# Recognition of a peptidyl-prolyl isomerase by a minibinder

The target is a peptidyl-prolyl cis-trans isomerase from Gammaproteobacteria.

Target sequence: MTEHRIGPDMEVTLHFAIKLDNGDVVDSTFQKNPATFKVGDGNLLPGFEGVLFGLKSGDKRVLAIEPEQGFGQHNPQNVQVMPRGNFQDMELSEGLLIIFNDAANAELPGVVKLIDDSHVTIDFNHPLAGKPLSFEVEILSVRPA

Starting binder: MKARIIMTFEEFKEYLREKFKNNPEKFRRVIMMLEKIYNSGNFELYAIVATLLYYYVRGGKYFLFLQ

The two are predicted to dock like this:
Amino acid sequence: MTEHRIGPDMEVTLHFAIKLDNGDVVDSTFQKNPATFKVGDGNLLPGFEGVLFGLKSGDKRVLAIEPEQGFGQHNPQNVQVMPRGNFQDMELSEGLLIIFNDAANAELPGVVKLIDDSHVTIDFNHPLAGKPLSFEVEILSVRPA
Amino acid sequence: MKARIIMTFEEFKEYLREKFKNNPEKFRRVIMMLEKIYNSGNFELYAIVATLLYYYVRGGKYFLFLQ
Repeated sequence: MTEHRIGPDMEVTLHFAIKLDNGDVVDSTFQKNPATFKVGDGNLLPGFEGVLFGLKSGDKRVLAIEPEQGFGQHNPQNVQVMPRGNFQDMELSEGLLIIFNDAANAELPGVVKLIDDSHVTIDFNHPLAGKPLSFEVEILSVRPA
Repeated sequence: MKARIIMTFEEFKEYLREKFKNNPEKFRRVIMMLEKIYNSGNFELYAIVATLLYYYVRGGKYFLFLQ
């Protein structure tokens, strides 16, 4: 029988998991409902779509996603060290999500990366920036969108 | 210094309660997941997942979470 392969104008249904290099699972559809997307619809970053091209129903793969294919490089200029006094009254911990407002009142999320006696380090990068990822997939169907 | 909104773990859960007010089952699943990660002490993973959830509830198009 003719089988469709992932490419432009295809609708793909799959199970996936996105994992860090230490094996931690960031997101997964396994043991849940599968995901469906149309190639190019914006639901999946182009680098993630690109590594799926040519796969077909029944294919199972563990695909490497380098930062340039994913969420980009980590930029050290987006890391700020702030006086701890800016955070009085707060119970701080590493991993705390903090929302800052800039001068234009736009929201800017940051993550607490380090706390010492006098300073707090906040990382404003996308949380997956600079991280190589594992993209585990099981392709369930590929059909014309 | 600009005004800042600071979300502790408990405050982030309340933020999510509001964002998922029309889908209480999804809220429960999301909170169970976050509490498991946070209480395990894996704060690097917590930071990643919490920040991605923040982007998701603000209308993000990347198809992470809650299939």

All structures and binding outcomes here are computed, not measured.

## The strand and the third helix

Here is the takeaway for the binder changes Arg4→Met/Ala47→Gln/Tyr55→Val: predicted binding holds steady. On the binder's strand, Met4 adds target Phe87 and Ile98 to arginine's contact with Phe100. On its third helix, Gln47 hydrogen-bonds to the target's Leu96 backbone, but Val55 loses target His126 and only grazes Pro109. Gains and losses may cancel, and the starting binder remains the parent, the best design so far.

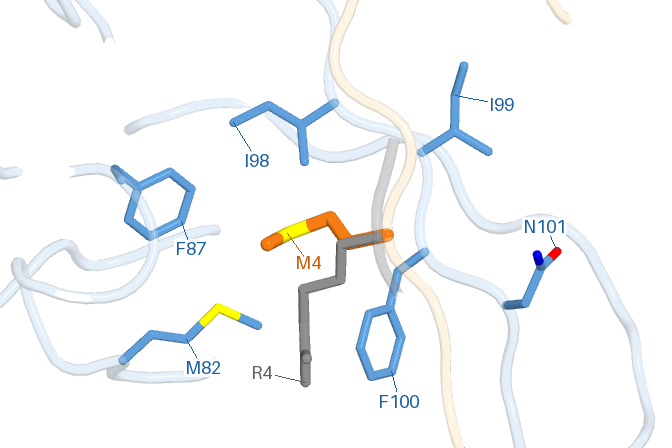
Arg4→Met near target Phe87, Ile98 and Phe100, with the old side chain gray, the new one orange and target residues blue. Throughout, dashed lines are the polar contacts of just the one model drawn; some don't hold up in repeat predictions, and the text doesn't count them.

In the Arg4→Val/Ile48→Val variant, predicted recognition of the target is about equal to the parent's. Val4 only brushes target Ile99 and Phe100. On the helix, Val48 loses target Leu20 but keeps Val26, Pro127 and Leu128, which may be enough. Neither change is kept.

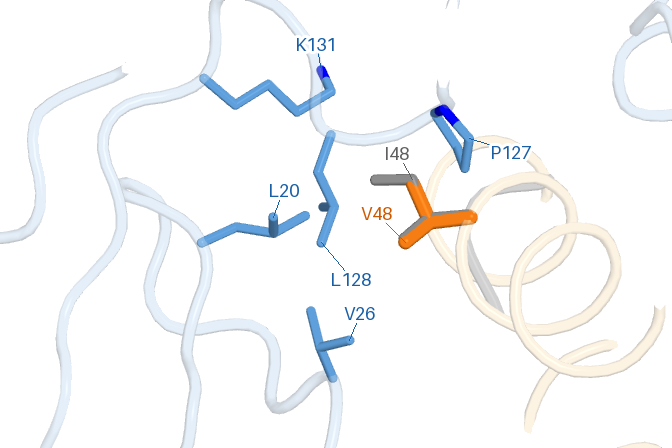
Ile48→Val among target Leu20, Val26, Pro127 and Leu128.

Under Ala50→Gly/Phe63→Met, the modelled affinity hardly moves. Helix position 50 skims target Leu97 either way. In the binder's C-terminal loop, Met63 loses target Ala35 but retains Phe16, Leu44 and the backbone hydrogen bond with Asn43. A flexible hydrophobic chain apparently can replace the ring here. The parent stands.

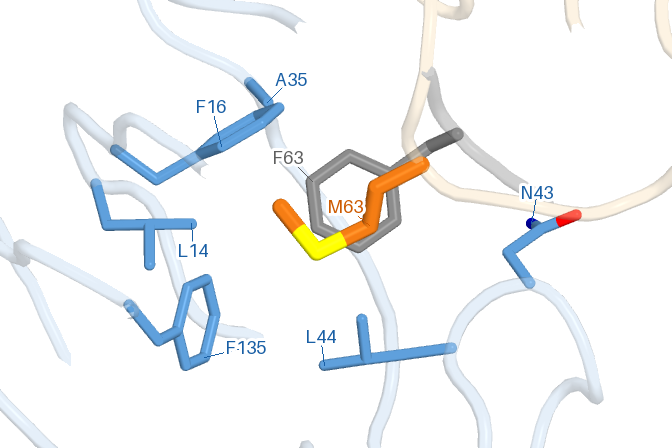
Phe63→Met beside target Phe16, Ala35, Asn43 and Leu44.

For Glu44→Asp/Tyr54→Phe, expected affinity is similar to the parent's. Both changes remove polar links from the helix: the shorter Asp44 loses the salt bridge to target Lys131, and Phe54 lacks the hydroxyl that bonded to target Glu107. The ring still lies against target Ile99 and Pro109, and binder Arg58 now rests on Glu107, perhaps compensating. Neither change is retained.

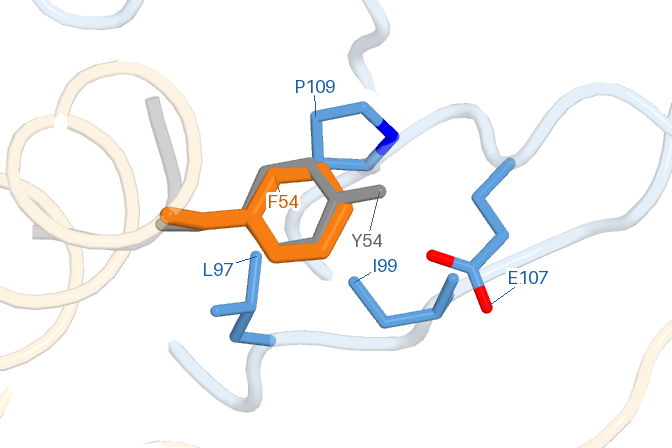
Tyr54→Phe with target Ile99, Glu107 and Pro109.

## The strand edge and the C-terminal loop

The takeaway for Ile5→Arg/Phe65→Leu is that predicted binding improves. Arg5 keeps its backbone bond with target Ile99 while giving up isoleucine's packing, and Leu65 meets target Asp27 much as phenylalanine did. The gains lie nearby: binder Met1 reaches target Met82, Ala3 reaches Phe87, and Arg4 joins the backbone pairing with Ile99. A better-seated strand may be responsible, though neither change can be credited alone. This variant becomes the parent.

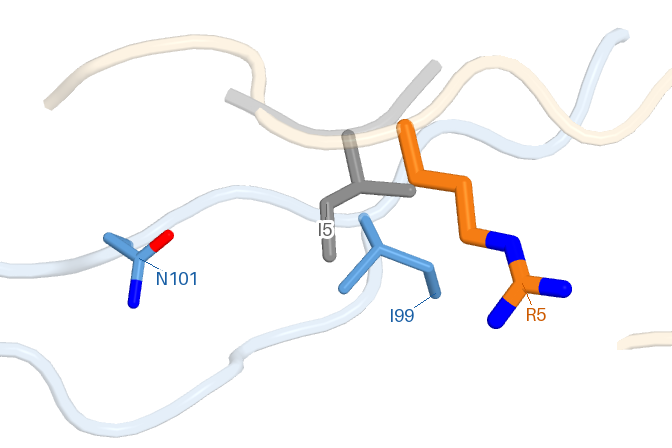
Ile5→Arg beside target Ile99 and Asn101.

With Arg4→Pro/Tyr62→Asn, predicted recognition is poorer than in the parent. In this parent, Arg4 both pairs with the target's Ile99 backbone and forms a salt bridge to Glu107. Proline, with no amide hydrogen or charge, keeps neither link, although it touches target Phe87 and Phe100. Binder Met1 also loses contacts, and Asn62 in the loop leaves target Leu45. The pair is dropped.

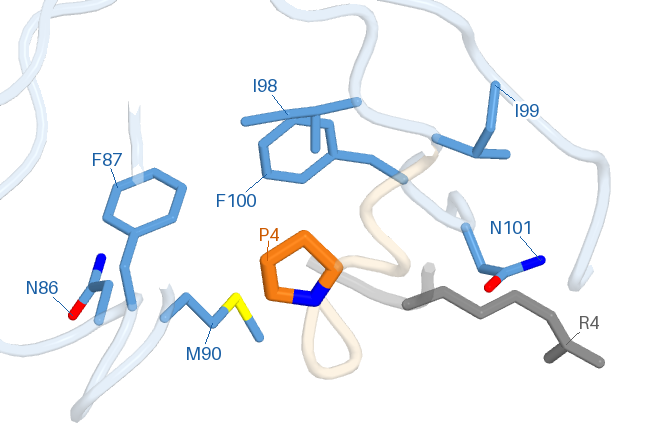
Arg4→Pro near target Phe87, Ile99 and Phe100.

Under Tyr54→Phe/Tyr62→Leu, the computed affinity moves downward. Leu62 preserves the contact with target Leu45, while Phe54 again forfeits the bond to Glu107. The strand also loosens, with binder Met1 leaving target Met82 and Asp102. Since Phe54 was tolerated earlier, any cost of losing the hydroxyl seems to depend on context. The parent is unchanged.

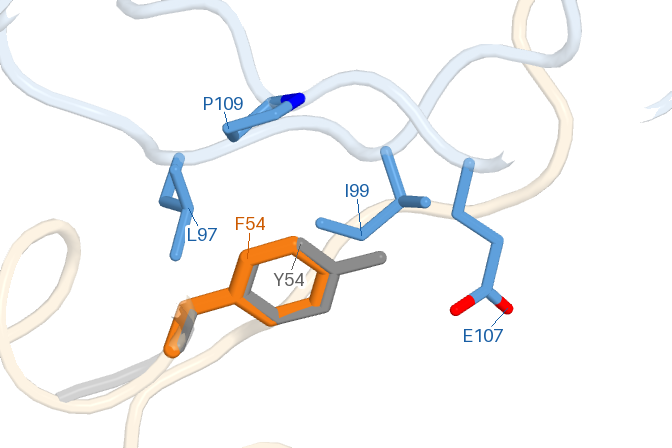
Tyr54→Phe facing target Ile99, Glu107 and Pro109.

## The helix face and its neighbours

Variant Ala47→Tyr/Tyr54→Met has a lower predicted affinity than the parent. The bulky Tyr47 exchanges target Val111 for Leu96 while staying against Gly95. Met54 covers target Leu97, Ile99 and Pro109 but offers Glu107 no hydrogen bond, and binder Arg4 and Arg58 both lose their salt bridges to that glutamate. This weakened polar cluster may explain why the variant is set aside.

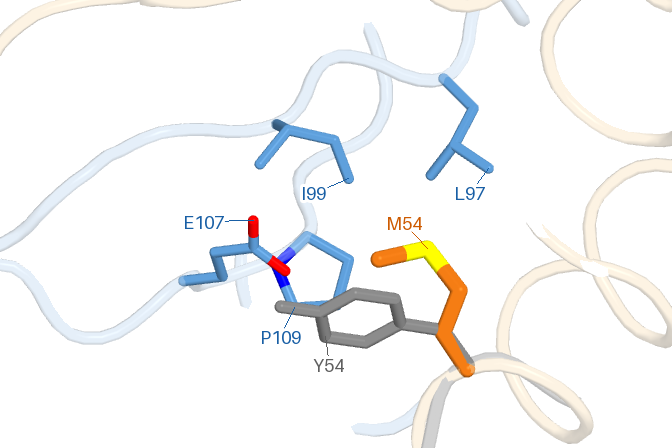
Tyr54→Met among target Leu97, Ile99, Glu107 and Pro109.

For Arg4→Ala/Asn42→Glu, the upshot is that modelled binding deteriorates. Ala4 loses the backbone pairing with target Ile99 and the salt bridge to Glu107. Just before the helix, Glu42 replaces a hydrogen bond to target Asp24 with a close approach of two negative charges. Either could be costly, and neither is kept.

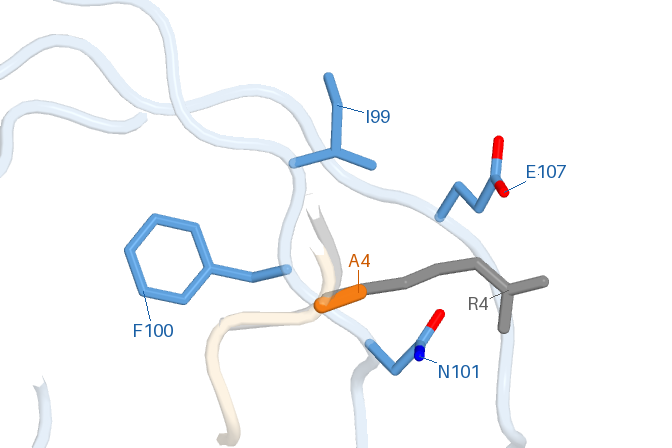
Arg4→Ala near target Ile99, Asn101 and Glu107.

In the Tyr46→Leu/Ile48→Val variant, recognition is predicted to be poorer. Leu46 loses tyrosine's faint touch on target Gly95, and Val48 trades target Lys131 for Val26 while keeping Pro127 and Leu128. These small helix differences explain little, although binder Met1 and Ala3 also lose contacts along the strand. The parent stays.

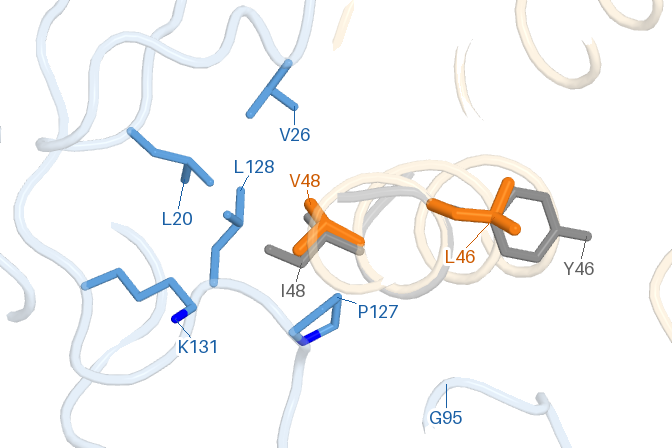
Tyr46→Leu and Ile48→Val with target Val26, Gly95, Pro127, Leu128 and Lys131.

Under Glu44→Leu/Tyr54→Asp/Tyr62→Phe, the expected affinity falls sharply. Neither Leu44 nor Phe62 holds a steady target contact, so the loop's hold on target Leu45 is gone. Asp54 scarcely reaches the hydrophobic patch of target Leu97, Ile99 and Pro109, and binder Met7 loses its backbone pairing with Leu97. A short, charged side chain plausibly suits this patch badly, especially near target Glu107. All three changes are discarded.

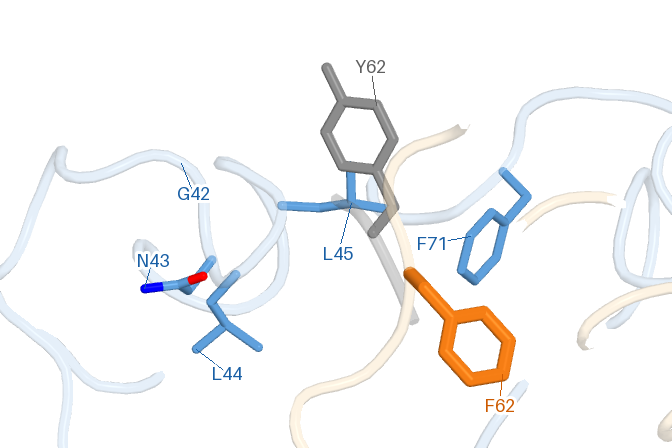
Tyr62→Phe near target Asn43, Leu44, Leu45 and Phe71.

## The loop and the middle of the helix

For Tyr62→Asn/Leu66→Phe, predicted affinity is higher than the parent's. Asn62 only skirts target Gly42 to Leu45. Phe66, however, settles against target Asp27, which leucine had merely brushed, and forms a backbone hydrogen bond to it as binder Leu65 loses its own. Binder Leu64 gains target Phe37, suggesting that the loop has shifted along the surface. Asn62 also appeared in a weaker variant, so its own contribution is uncertain. Both changes enter the parent.

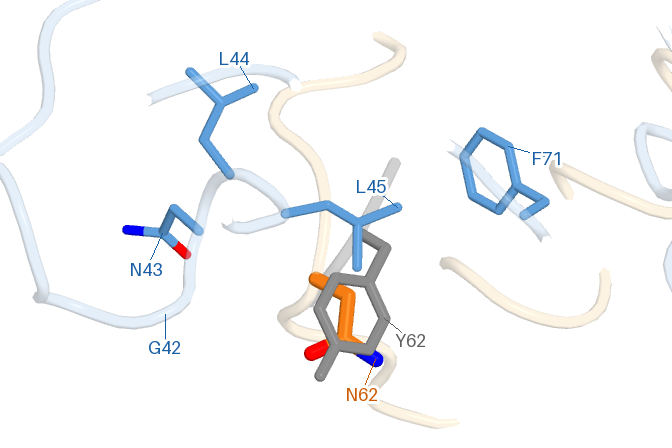
Tyr62→Asn alongside target Gly42, Asn43, Leu44 and Leu45.

The takeaway for Phe12→Thr/Ala50→Tyr is that predicted binding deteriorates greatly. Phe12, in the binder's first helix, lay against target Leu97. Thr12 makes no steady contact, and Tyr50 now meets that leucine instead. The contacts do not explain so large a loss, though exchanging large and small residues could disturb the binder's own core. The parent is retained.

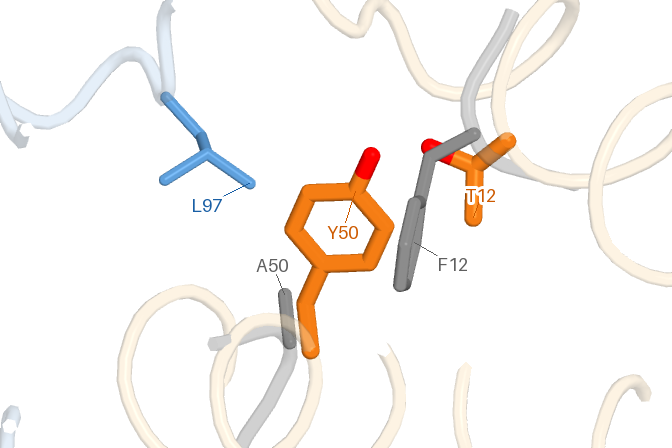
Phe12→Thr and Ala50→Tyr around target Leu97.

In the Ala47→Thr/Tyr55→Leu/Leu64→Met variant, modelled recognition improves over the parent. Thr47 hydrogen-bonds to the target's Gly95 backbone and touches Val111, suiting a site that is both polar and hydrophobic. Leu55 keeps target Pro109 and exchanges His126 for Pro127. Met64 adds target Leu44 to its contacts with Phe16, Phe37 and Asn43. Any of these may help, and all three are carried forward.

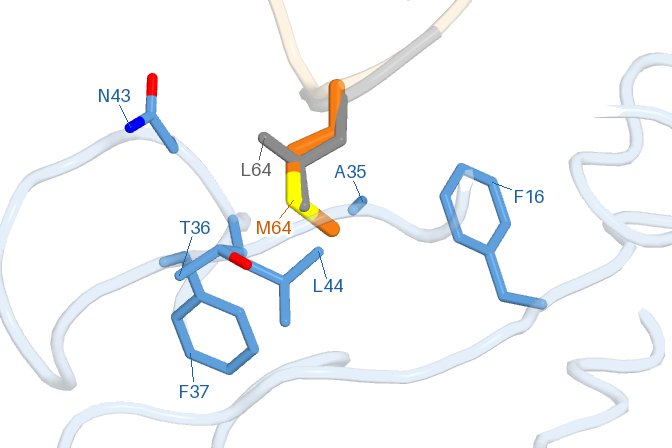
Leu64→Met among target Phe16, Phe37, Asn43 and Leu44.

Under Ile6→Val/Thr51→Trp/Met64→Ile, the computed affinity declines. Val6 keeps target Met90 and Leu96. Trp51 extends threonine's footprint to target Gly110, Val111, Phe124 and Asn125, but binder Leu52 loses target Leu128, so the large ring may displace the helix. The branched Ile64 gains target Ala35 while losing Phe37 and Leu44. The changes are not adopted.

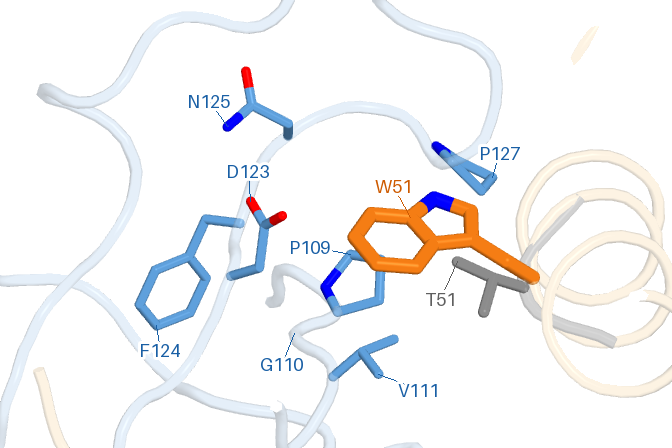
Thr51→Trp near target Pro109, Val111, Phe124 and Pro127.

## The helix flanks and the N-terminus

Variant Leu55→Met/Asn62→Tyr is similar to the parent in expected affinity. Met55 swaps target Pro109 for His126 while keeping Pro127, and Tyr62 restores the contact with target Leu45. Both positions seem to accept alternatives, and the parent stands.

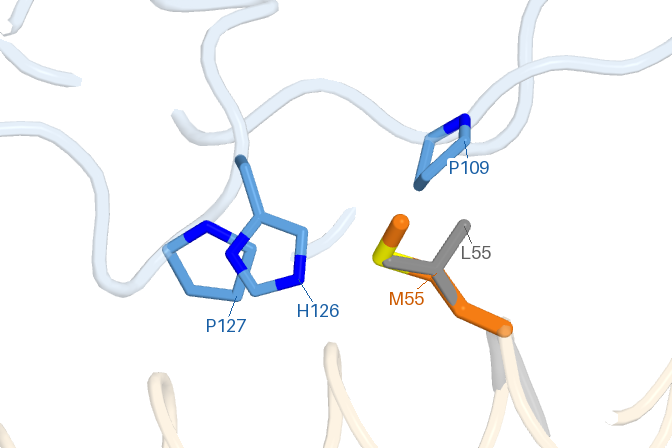
Leu55→Met beside target Pro109, His126 and Pro127.

The verdict on Leu45→Gln/Ile48→Glu/Tyr54→Phe is that predicted binding weakens. Gln45 stays against target Asp24 and bonds to the Val25 backbone. Glu48 forms a salt bridge with target Lys131 but also approaches the like-charged Asp24, while Phe54 loses the bond to Glu107. The new polar links apparently fail to offset these costs, and the variant is dropped.

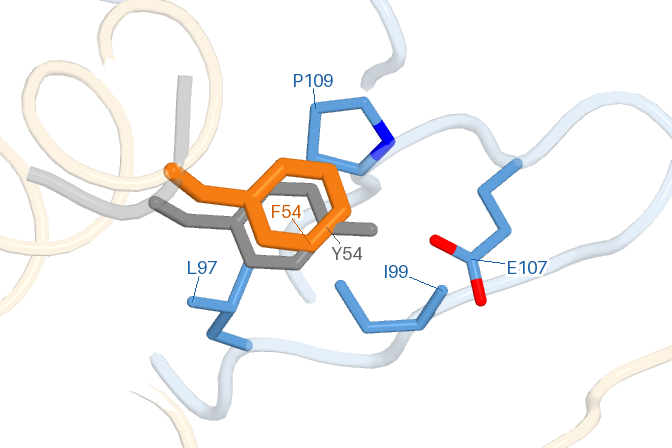
Tyr54→Phe near target Leu97, Ile99, Glu107 and Pro109.

With Thr51→Val/Gly60→Gln/Lys61→Met, modelled recognition roughly equals the parent's. Val51, close to threonine in shape, keeps target Pro109 and Pro127 but loses Leu97. In the loop, position 60 has no steady partner either way, and Met61 gains target Phe71. With no net advantage, the parent remains.

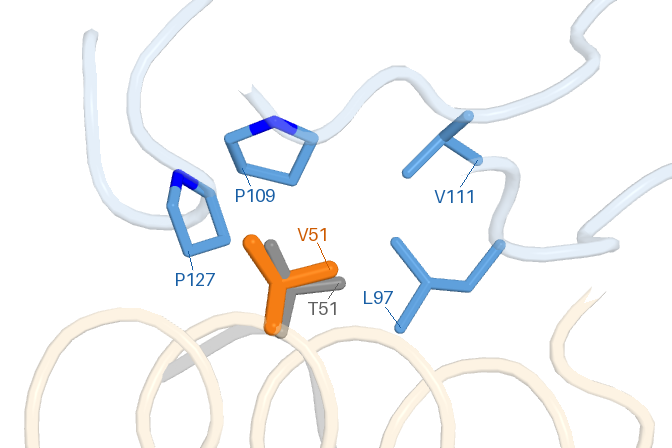
Thr51→Val among target Leu97, Pro109 and Pro127.

Under Met1→Asn/Lys2→Leu/Tyr54→Lys, the predicted affinity drops steeply. Met1 lay among target Met82, Phe100, Asp102, Leu108 and Phe124, whereas Asn1 holds none of them. Leu2 touches target Phe100 and Asp102, but the backbone pairing with Asn101 passes to binder Ala3, which loses its hydrophobic contacts. Lys54 keeps target Ile99 and Pro109 and forms a salt bridge to Glu107, so the slipped strand is the likelier cause. None of these changes is kept.

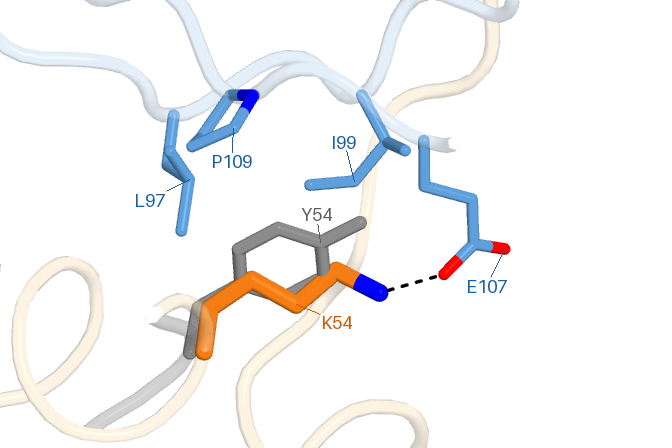
Tyr54→Lys with target Ile99, Glu107 and Pro109.

## What the target asks of a binder

The best design carries Ile5→Arg/Ala47→Thr/Tyr55→Leu/Tyr62→Asn/Leu64→Met/Phe65→Leu/Leu66→Phe. It is predicted to bind far better than the starting binder, with a confidently modelled interface.

Best design: MKARRIMTFEEFKEYLREKFKNNPEKFRRVIMMLEKIYNSGNFELYTIVATLLYLYVRGGKNFMLFQ

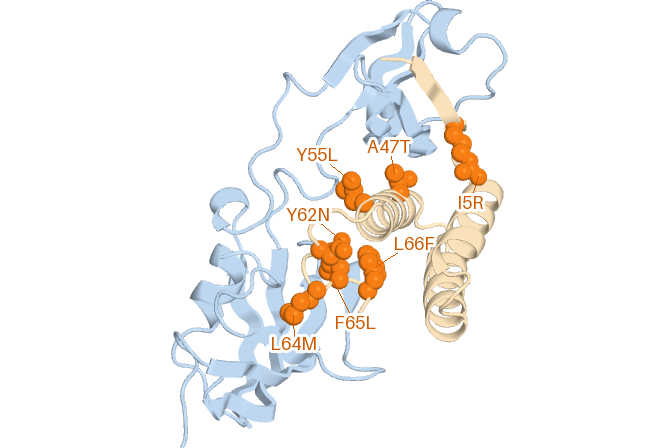
The whole final complex, with the target pale blue, the binder pale orange and side chains that differ from the start as orange spheres.

The predictions favor a strand paired with target Leu97, Ile99 and Asn101. Hydrophobic binder residues Met1, Ala3, Ile6 and Met7 anchor it, and once it is seated, Arg4 supplies a salt bridge to target Glu107.

On the helix, they favor binder Tyr54, whose ring covers target Ile99 and Pro109 while its hydroxyl reaches Glu107. A small hydrogen-bond donor suits position 47, a compact side chain suits 51, and aliphatic residues suit 48, 52 and 55. In the loop, the favored arrangement puts binder Met64 against target Phe16, Phe37 and Leu44, and Phe66 against Asp27, while positions 60 to 62 appear more permissive.

Since every change was tested in combination, the cautions are inferences. The predictions argue against acidic residues at binder positions 42, 48 and 54, large rings at 47, 50 and 51, small polar replacements for Met1 or Phe12, and changes that break the strand's backbone pairing.